Side-chain replacements in a minibinder against a SpoIIAA family protein

The target was a SpoIIAA family protein from Saccharospirillaceae.

Target sequence: MAKGDIALKLPERFDFNHYQTFTDDYQKALGNGSVTRLVLDFSTVVYLDSSAIGMINMMYKKAKDANKTVCIRGAKGVAYDLLKLANIQKLIPME

Starting binder sequence: MSLSSSERSFIRLRLNVLFFRLFIYFEKYGVSDKTIIRFMKKQSRALRNLDKIEDVIEFLEELYEEVEDNPELRKKIKEVIEKLKEIKKELNQ

Predicted starting complex, target first:
């Protein structure tokens, strides 16, 4: 685990129902001076829709404003395909 | 409804693509976070319950009138509205 990383584990079904929880989580991470990179953990995600991509994009903008980086880890199946279709890798590396 | 489960799944895929494409334009033209959050809520509800597509159409029709000074954004919003109306007709067949 790299120093300065914080992992945000995403739920199995990631959509707008998780907007508040996701927003609270990344805002807490962005306010932490010890954090330099947010790691979005997709390892358990089996469902993802366009609203979730929108939420990730909003988080990315806030992270950029806070001079912190973001990466995606563990995306697979349909979730991976949708992220690739959305070209999210142009903004957020998919590891 | 006469549509199969696979037909409804394909409609959801088409909706996801339309909604994501529109997000790109919202970002490009600086649509407010408040408006983007409202859009995310309505689209997610429509993806769970396809009967709620009308709510997305109404939201976009309202936004279309609010962005009078941005012809490229207006054009894209109108294109998405028309495609959503076509999908709504498919659902009622």
């Amino acid at each position: 685990m790299a120093k300065g990383d914080i992992a945000l584990k995403l739920p199995e079904r990631f959509d707008f129902n998780h907007y508040q929880t996701f927003t609270d989580d990344y805002q807490k991470a962005l306010g932490n001076g010890s954090v330099t990179r947010l790691v979005l953990d997709f390892s358990t995600v089996v469902y993802l829709d366009s609203s979730a991509i929108g939420m990730i994009n909003m988080m990315y903008k806030k992270a950029k404003d806070a001079n912190k980086t973001v990466c995606i880890r563990g995306a697979k199946g349909v979730a991976y395909d949708l992220l690739k279709l959305a070209n999210i890798q142009k903004l957020i590396p998919m590891e | 409804m006469s549509l199969s489960s696979s037909e409804r799944s394909f409609i959801r895929l088409r909706l996801n693509v339309l909604f994501f494409r529109l997000f790109i334009y919202f970002e490009k033209y600086g649509v407010s976070d408040k408006t983007i959050i409202r859009f995310m809520k309505k689209q997610s509800r429509a993806l769970r319950n396809l009967d709620k597509i009308e709510d997305v159409i109404e939201f976009l029709e309202e936004l279309y009138e609010e962005v009078e000074d941005n012809p490229e954004l207006r054009k894209k919003i109108k294109e998405v509205i028309e495609k959503l109306k076509e999908i709504k007709k498919e659902l009622n067949q």

All structures and binding effects described here were predicted by evaluating modelled interfaces, and none was measured.

1. N16I, compared with the starting design, was predicted to reduce affinity. The binder's Asn16, in helix 1, had formed hydrogen bonds with the side chain and backbone of target Ser50. Isoleucine could form neither, and its packing against target Asp49 and Leu82 was apparently too little compensation.

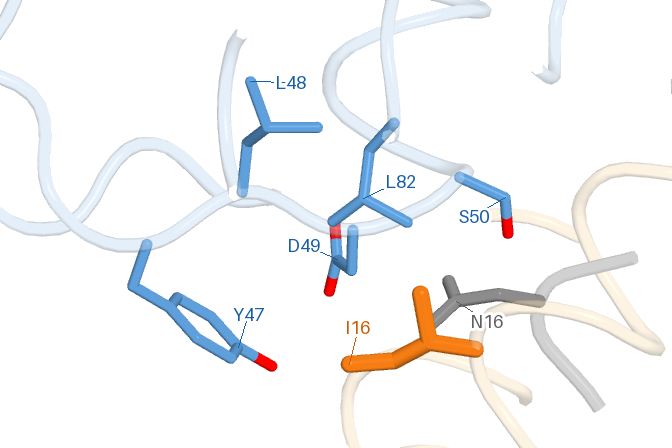
N16I near target Asp49, Ser50 and Leu82, with the old side chain in gray, the new one in orange and target residues in blue. Here and below, any dashes link polar atoms that lie close in one sampled model; the text goes by what most predictions agree on, which may be fewer bonds.

2. Q43N+R48I was a large predicted loss for binding. In binder helix 2, Gln43 had hydrogen-bonded to target Ser50 and Ser51, which the shorter asparagine only grazed. Isoleucine gave up Arg48's salt bridge to target Asp15 and found no lasting partner. Either loss could have been responsible.

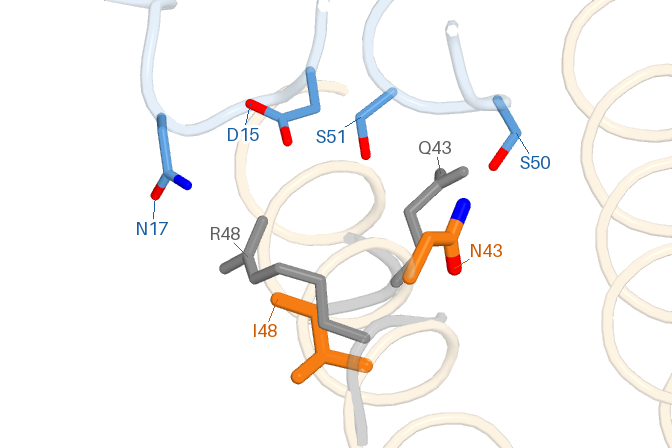
Q43N+R48I with target Asp15, Asn17, Ser50 and Ser51.

3. Bearing Q43Y+L47N, the binder was expected to bind much less strongly. Tyrosine lost Gln43's hydrogen bonds and scarcely reached target Ser50. Asparagine exchanged Leu47's packing on target Asp49 for a hydrogen bond to target Tyr47. Polar contacts also disappeared elsewhere, suggesting a wider disturbance.

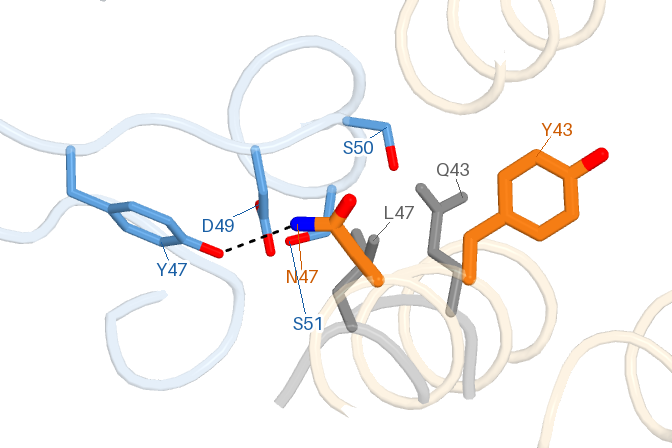
Q43Y+L47N with target Tyr47, Asp49, Ser50 and Ser51.

4. In the M40Y variant, modelled recognition of the target was far poorer. Met40, in binder helix 2, had lain against target Phe16, Ser51, Gly54, Met55 and Met58. Tyrosine kept most of these contacts, but binder Gln43 and Ser44 lost their hydrogen bonds to target Ser51. The rigid ring was probably too bulky for this site.

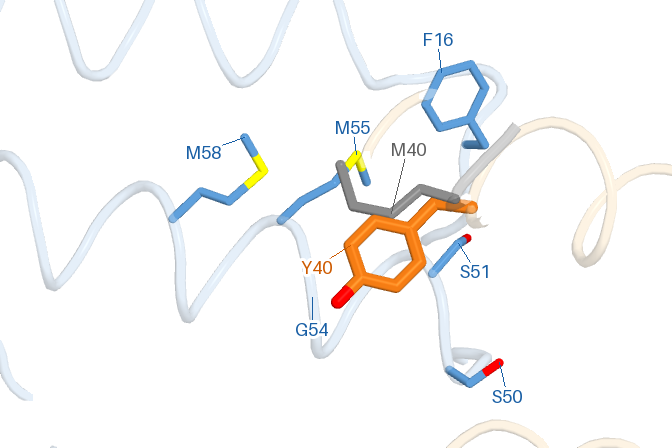
M40Y among target Phe16, Ser51, Gly54, Met55 and Met58.

5. With F23H+D33S, the computed association deteriorated. In binder helix 1, histidine retained Phe23's contact with target Gly54 and added a hydrogen bond to the target's Ser50 backbone. In helix 2, serine lost Asp33's salt bridge to target Lys61 and most of its contact with target Met58. The cost could not be assigned to either replacement.

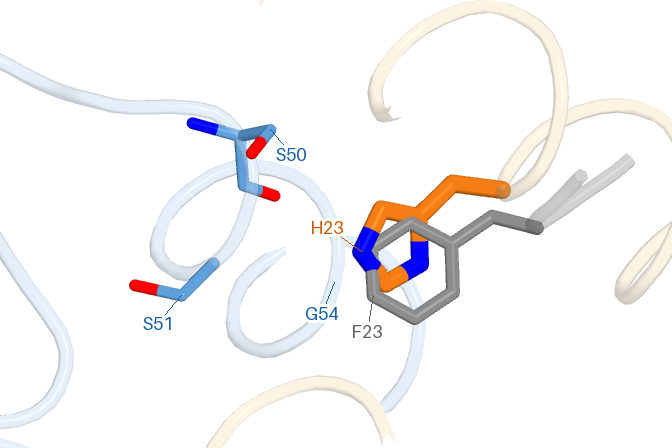
F23H beside target Ser50, Ser51 and Gly54.

6. E27H+R48Q was predicted to reduce affinity sharply relative to the starting design. Two salt bridges disappeared, from binder Glu27 to target Lys61 and from binder Arg48 to target Asp15. Histidine only brushed target Asn57, and glutamine target Asp15 and Asn17, so neither offered much in return.

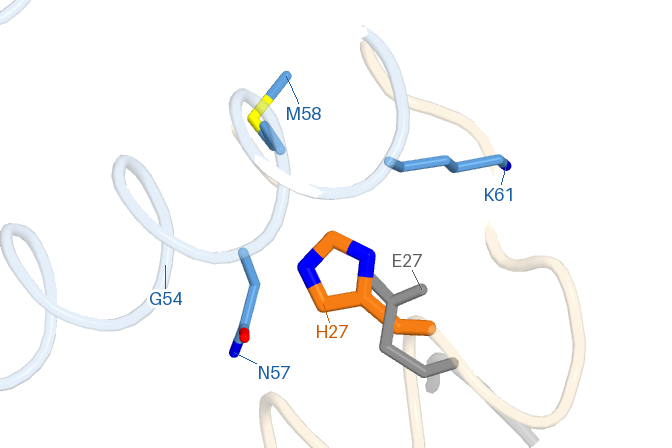
E27H near target Gly54, Asn57, Met58 and Lys61.

7. E27M was a predicted gain for binding, and this candidate became the best design so far. Methionine, in binder helix 1, gave up the salt bridge to target Lys61 and packed against target Ile53 and Asn57. A flexible nonpolar chain may have suited this surface better than a charge, whose pairing must compete with water.

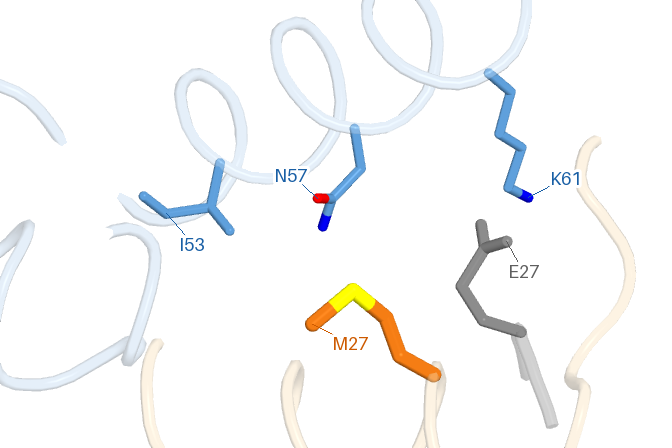
E27M with target Ile53, Asn57 and Lys61.

8. Bearing I36V+R48W, the binder was expected to bind far less strongly than the best design so far. Valine, in binder helix 2, packed on target Met58, which Ile36 had hardly reached. Tryptophan lost Arg48's salt bridge to target Asp15 and made only glancing contacts. The missing charge was the likelier cause, although this candidate did not isolate it.

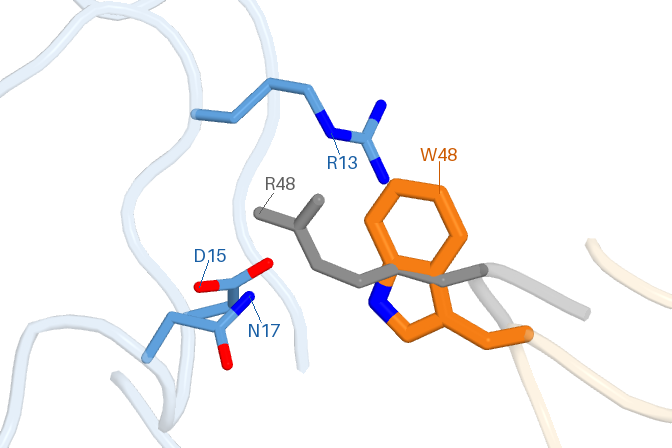
R48W near target Arg13, Asp15 and Asn17.

9. In the I37L+L47F variant, predicted recognition was much poorer. In binder helix 2, leucine kept Ile37's contact with target Phe16 but touched target Tyr19 instead of Met58. Phenylalanine lost Leu47's packing on target Asp49 and only skimmed target Ser50. Either change of shape might have spoiled the fit.

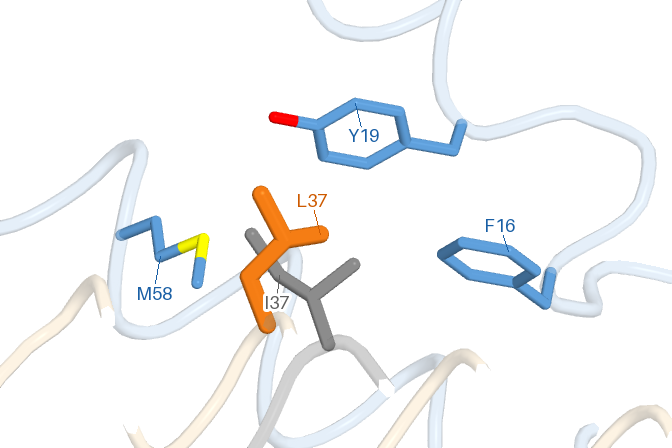
I37L with target Phe16, Tyr19 and Met58.

10. With F20Y, the modelled association improved, and the replacement was carried forward alongside E27M. Phe20, in binder helix 1, had touched a broad patch that included target Ile53, Leu82, Leu85 and Ala86. Tyrosine kept Ile53 and Ala86 and added a hydrogen bond to target Asn57, while binder Asn16 regained bonds to target Ser50 that had lapsed with E27M. These polar contacts may together have outweighed the narrower packing.

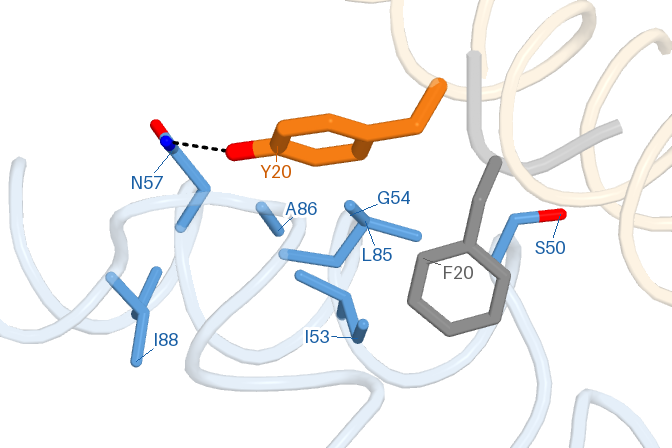
F20Y with target Ile53, Asn57, Leu85 and Ala86.

11. Q43K, compared with the best design so far, was predicted to reduce affinity severely. Binder Gln43 had hydrogen-bonded to target Ser50 and the backbone of Ser51. The lysine variant could not be placed reliably on the target, so its contacts were unknown. A neutral amide, able to both donate and accept hydrogen bonds, plausibly suited these serines better.

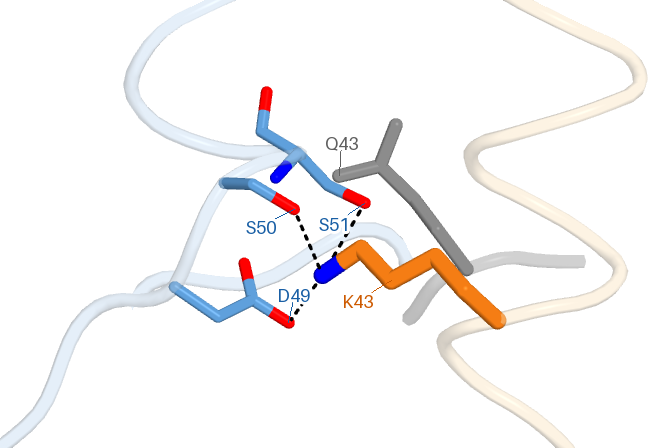
Q43K near target Asp49, Ser50 and Ser51.

12. N16F+Y20I was roughly binding-neutral in the predictions and was not retained. Phenylalanine lost Asn16's hydrogen bonds to target Ser50 but spread across a patch including target Leu48, Ile53, Leu82 and Leu85. Isoleucine kept Tyr20's packing on target Ile53 and Ala86, without the bond to Asn57. Added nonpolar contact may have balanced the polar losses.

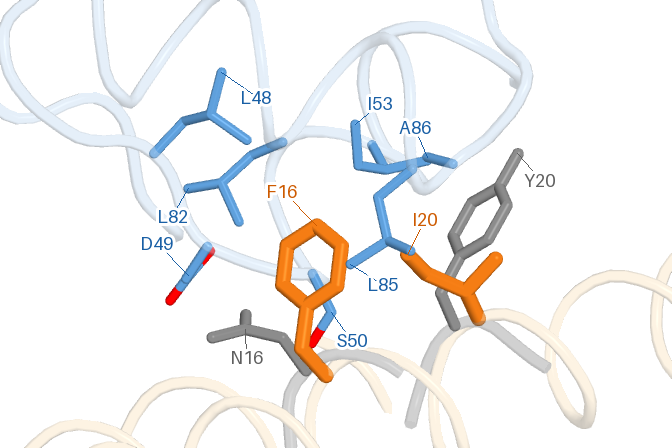
N16F+Y20I with target Leu48, Ser50, Ile53, Leu82, Leu85 and Ala86.

13. Bearing I37V+E54K, the binder was expected to bind with about unchanged strength, and neither replacement was kept. Valine packed on target Phe16 and Tyr19 as Ile37 had. Binder position 54, in helix 3, made no stable target contact with either charge, which probably explained the tolerance.

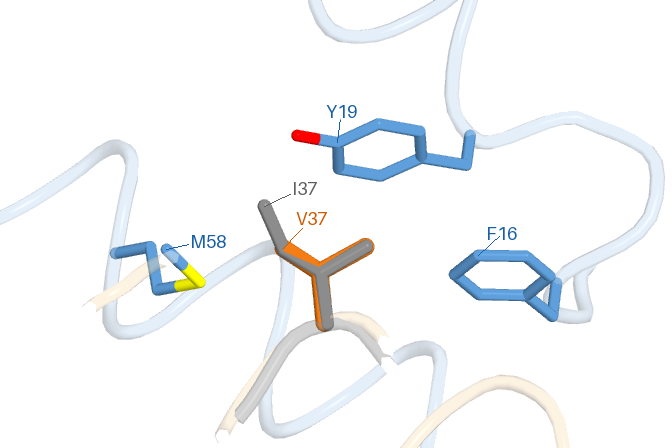
I37V with target Phe16, Tyr19 and Met58.

14. In the N16F variant, computed recognition was intact but no better, so Asn16 stayed. The ring again traded hydrogen bonds to target Ser50 for broad packing that reached target Leu48, Ile53, Leu82 and Leu85. Isoleucine had reached much less of this patch, suggesting that a nonpolar residue here needed considerable area to match asparagine.

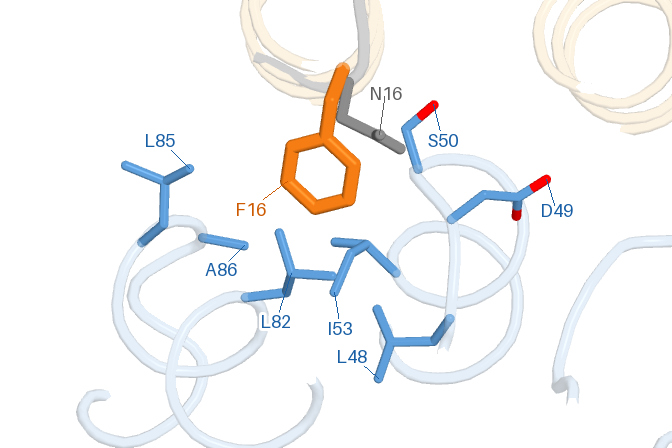
N16F with target Leu48, Ser50, Ile53, Leu82 and Leu85.

15. With I37Y, the predicted association deteriorated greatly. Tyrosine touched target Phe16 and Tyr19 just as Ile37 had, so its own contacts did not explain the result. Binder Asn16 lost packing and binder Tyr20 lost its bond to target Asn57, hinting that the larger ring had shifted the binder.

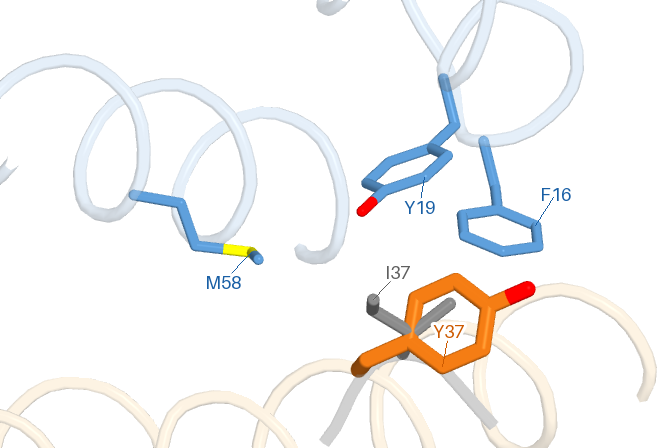
I37Y with target Phe16, Tyr19 and Met58.

16. R48E was predicted to reduce affinity greatly against the best design so far. Binder Arg48's salt bridge to target Asp15 gave way to two neighbouring negative charges, despite a new hydrogen bond to target Asn17. Together with the earlier candidates altered here, this pointed to a preference for positive charge opposite Asp15.

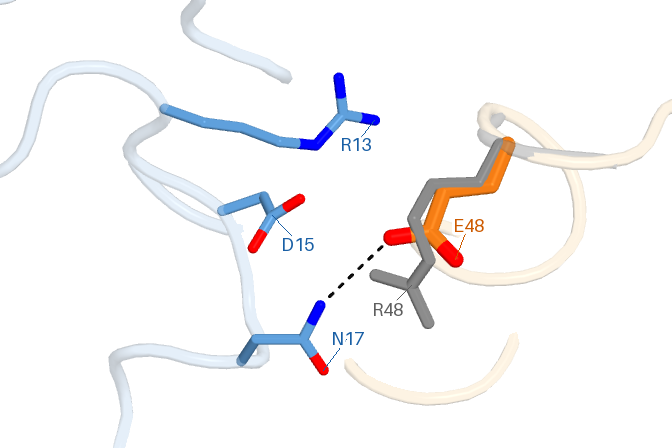
R48E near target Arg13, Asp15 and Asn17.

17. D33E+M40L was a predicted gain for binding, and both replacements were carried forward. Binder Asp33 had been making only marginal contact with target Met58, whereas the longer glutamate packed on it and formed a salt bridge with target Lys62. Leucine kept Met40's contacts with target Phe16, Ser51 and Gly54 but released Met55 and Met58, the latter now touched by binder Met27. Longer reach at 33 or a compact fit at 40 could have accounted for the gain.

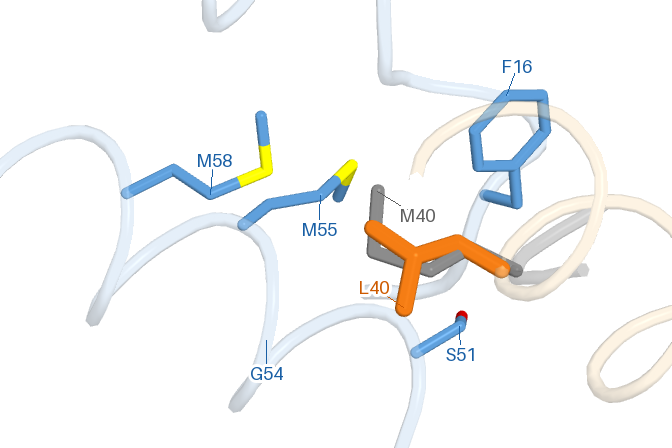
M40L among target Phe16, Ser51, Gly54, Met55 and Met58.

18. Bearing I37V, the binder was expected to bind about as strongly as the best design so far, and Ile37 stayed. Valine, shorter by one carbon, lost contact with target Met58 but kept Phe16 and Tyr19. A small branched side chain appeared sufficient against these two rings.

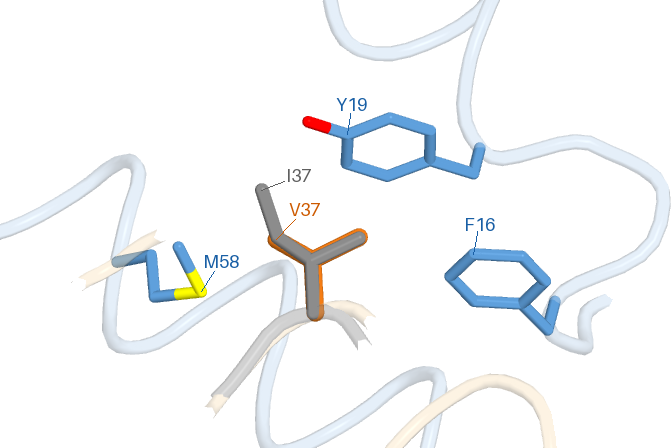
I37V beside target Phe16, Tyr19 and Met58.

The best design overall was candidate 17, carrying F20Y+E27M+D33E+M40L. Its predicted binding was far better than that of the starting design, and its interface was modelled with confidence.

Final binder sequence: MSLSSSERSFIRLRLNVLFYRLFIYFMKYGVSEKTIIRFLKKQSRALRNLDKIEDVIEFLEELYEEVEDNPELRKKIKEVIEKLKEIKKELNQ

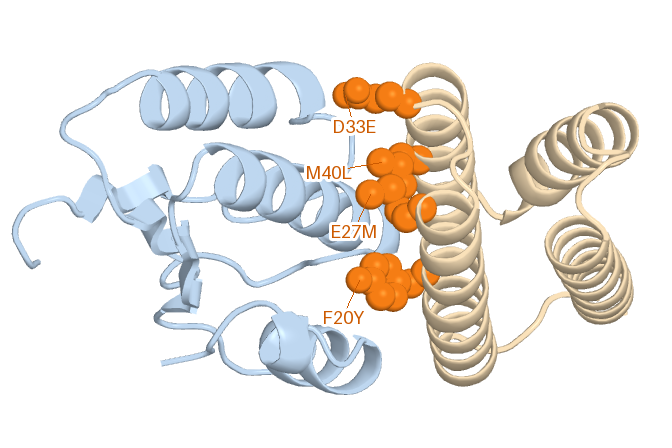
The final complex, with the target in pale blue, the binder in pale orange and the side chains that differ from the start as orange spheres.

For this target, the predictions favored two binder helices combining close nonpolar packing with specific polar contacts. In helix 1, they favored tyrosine at 20 over target Ile53 and Ala86, and flexible, nonpolar methionine at 27, finally beside target Met58 and Lys61. Phe23 covered target Gly54, while the unvaried Leu13 and Val17 met target Leu85. Position 16 accepted either asparagine bonded to target Ser50 or a broadly packing phenylalanine, but fared worse with isoleucine.

In helix 2, the predictions favored isoleucine or valine at 37 and an aliphatic chain at 40, both against target Phe16. Leucine at 40 was favored jointly with glutamate at 33, which reached target Lys62. The polar contacts came from Gln43 at target Ser50 and Ser51, Ser44 at target Asp49 and Ser51, and Arg48 at target Asp15, with Leu47 packed against Asp49. The changes to avoid were tyrosine at 37 or 40, lysine at 43 and negative charge at 48. Every candidate that replaced Gln43, Leu47 or Arg48 was predicted to bind far less well, although most of these carried a second replacement.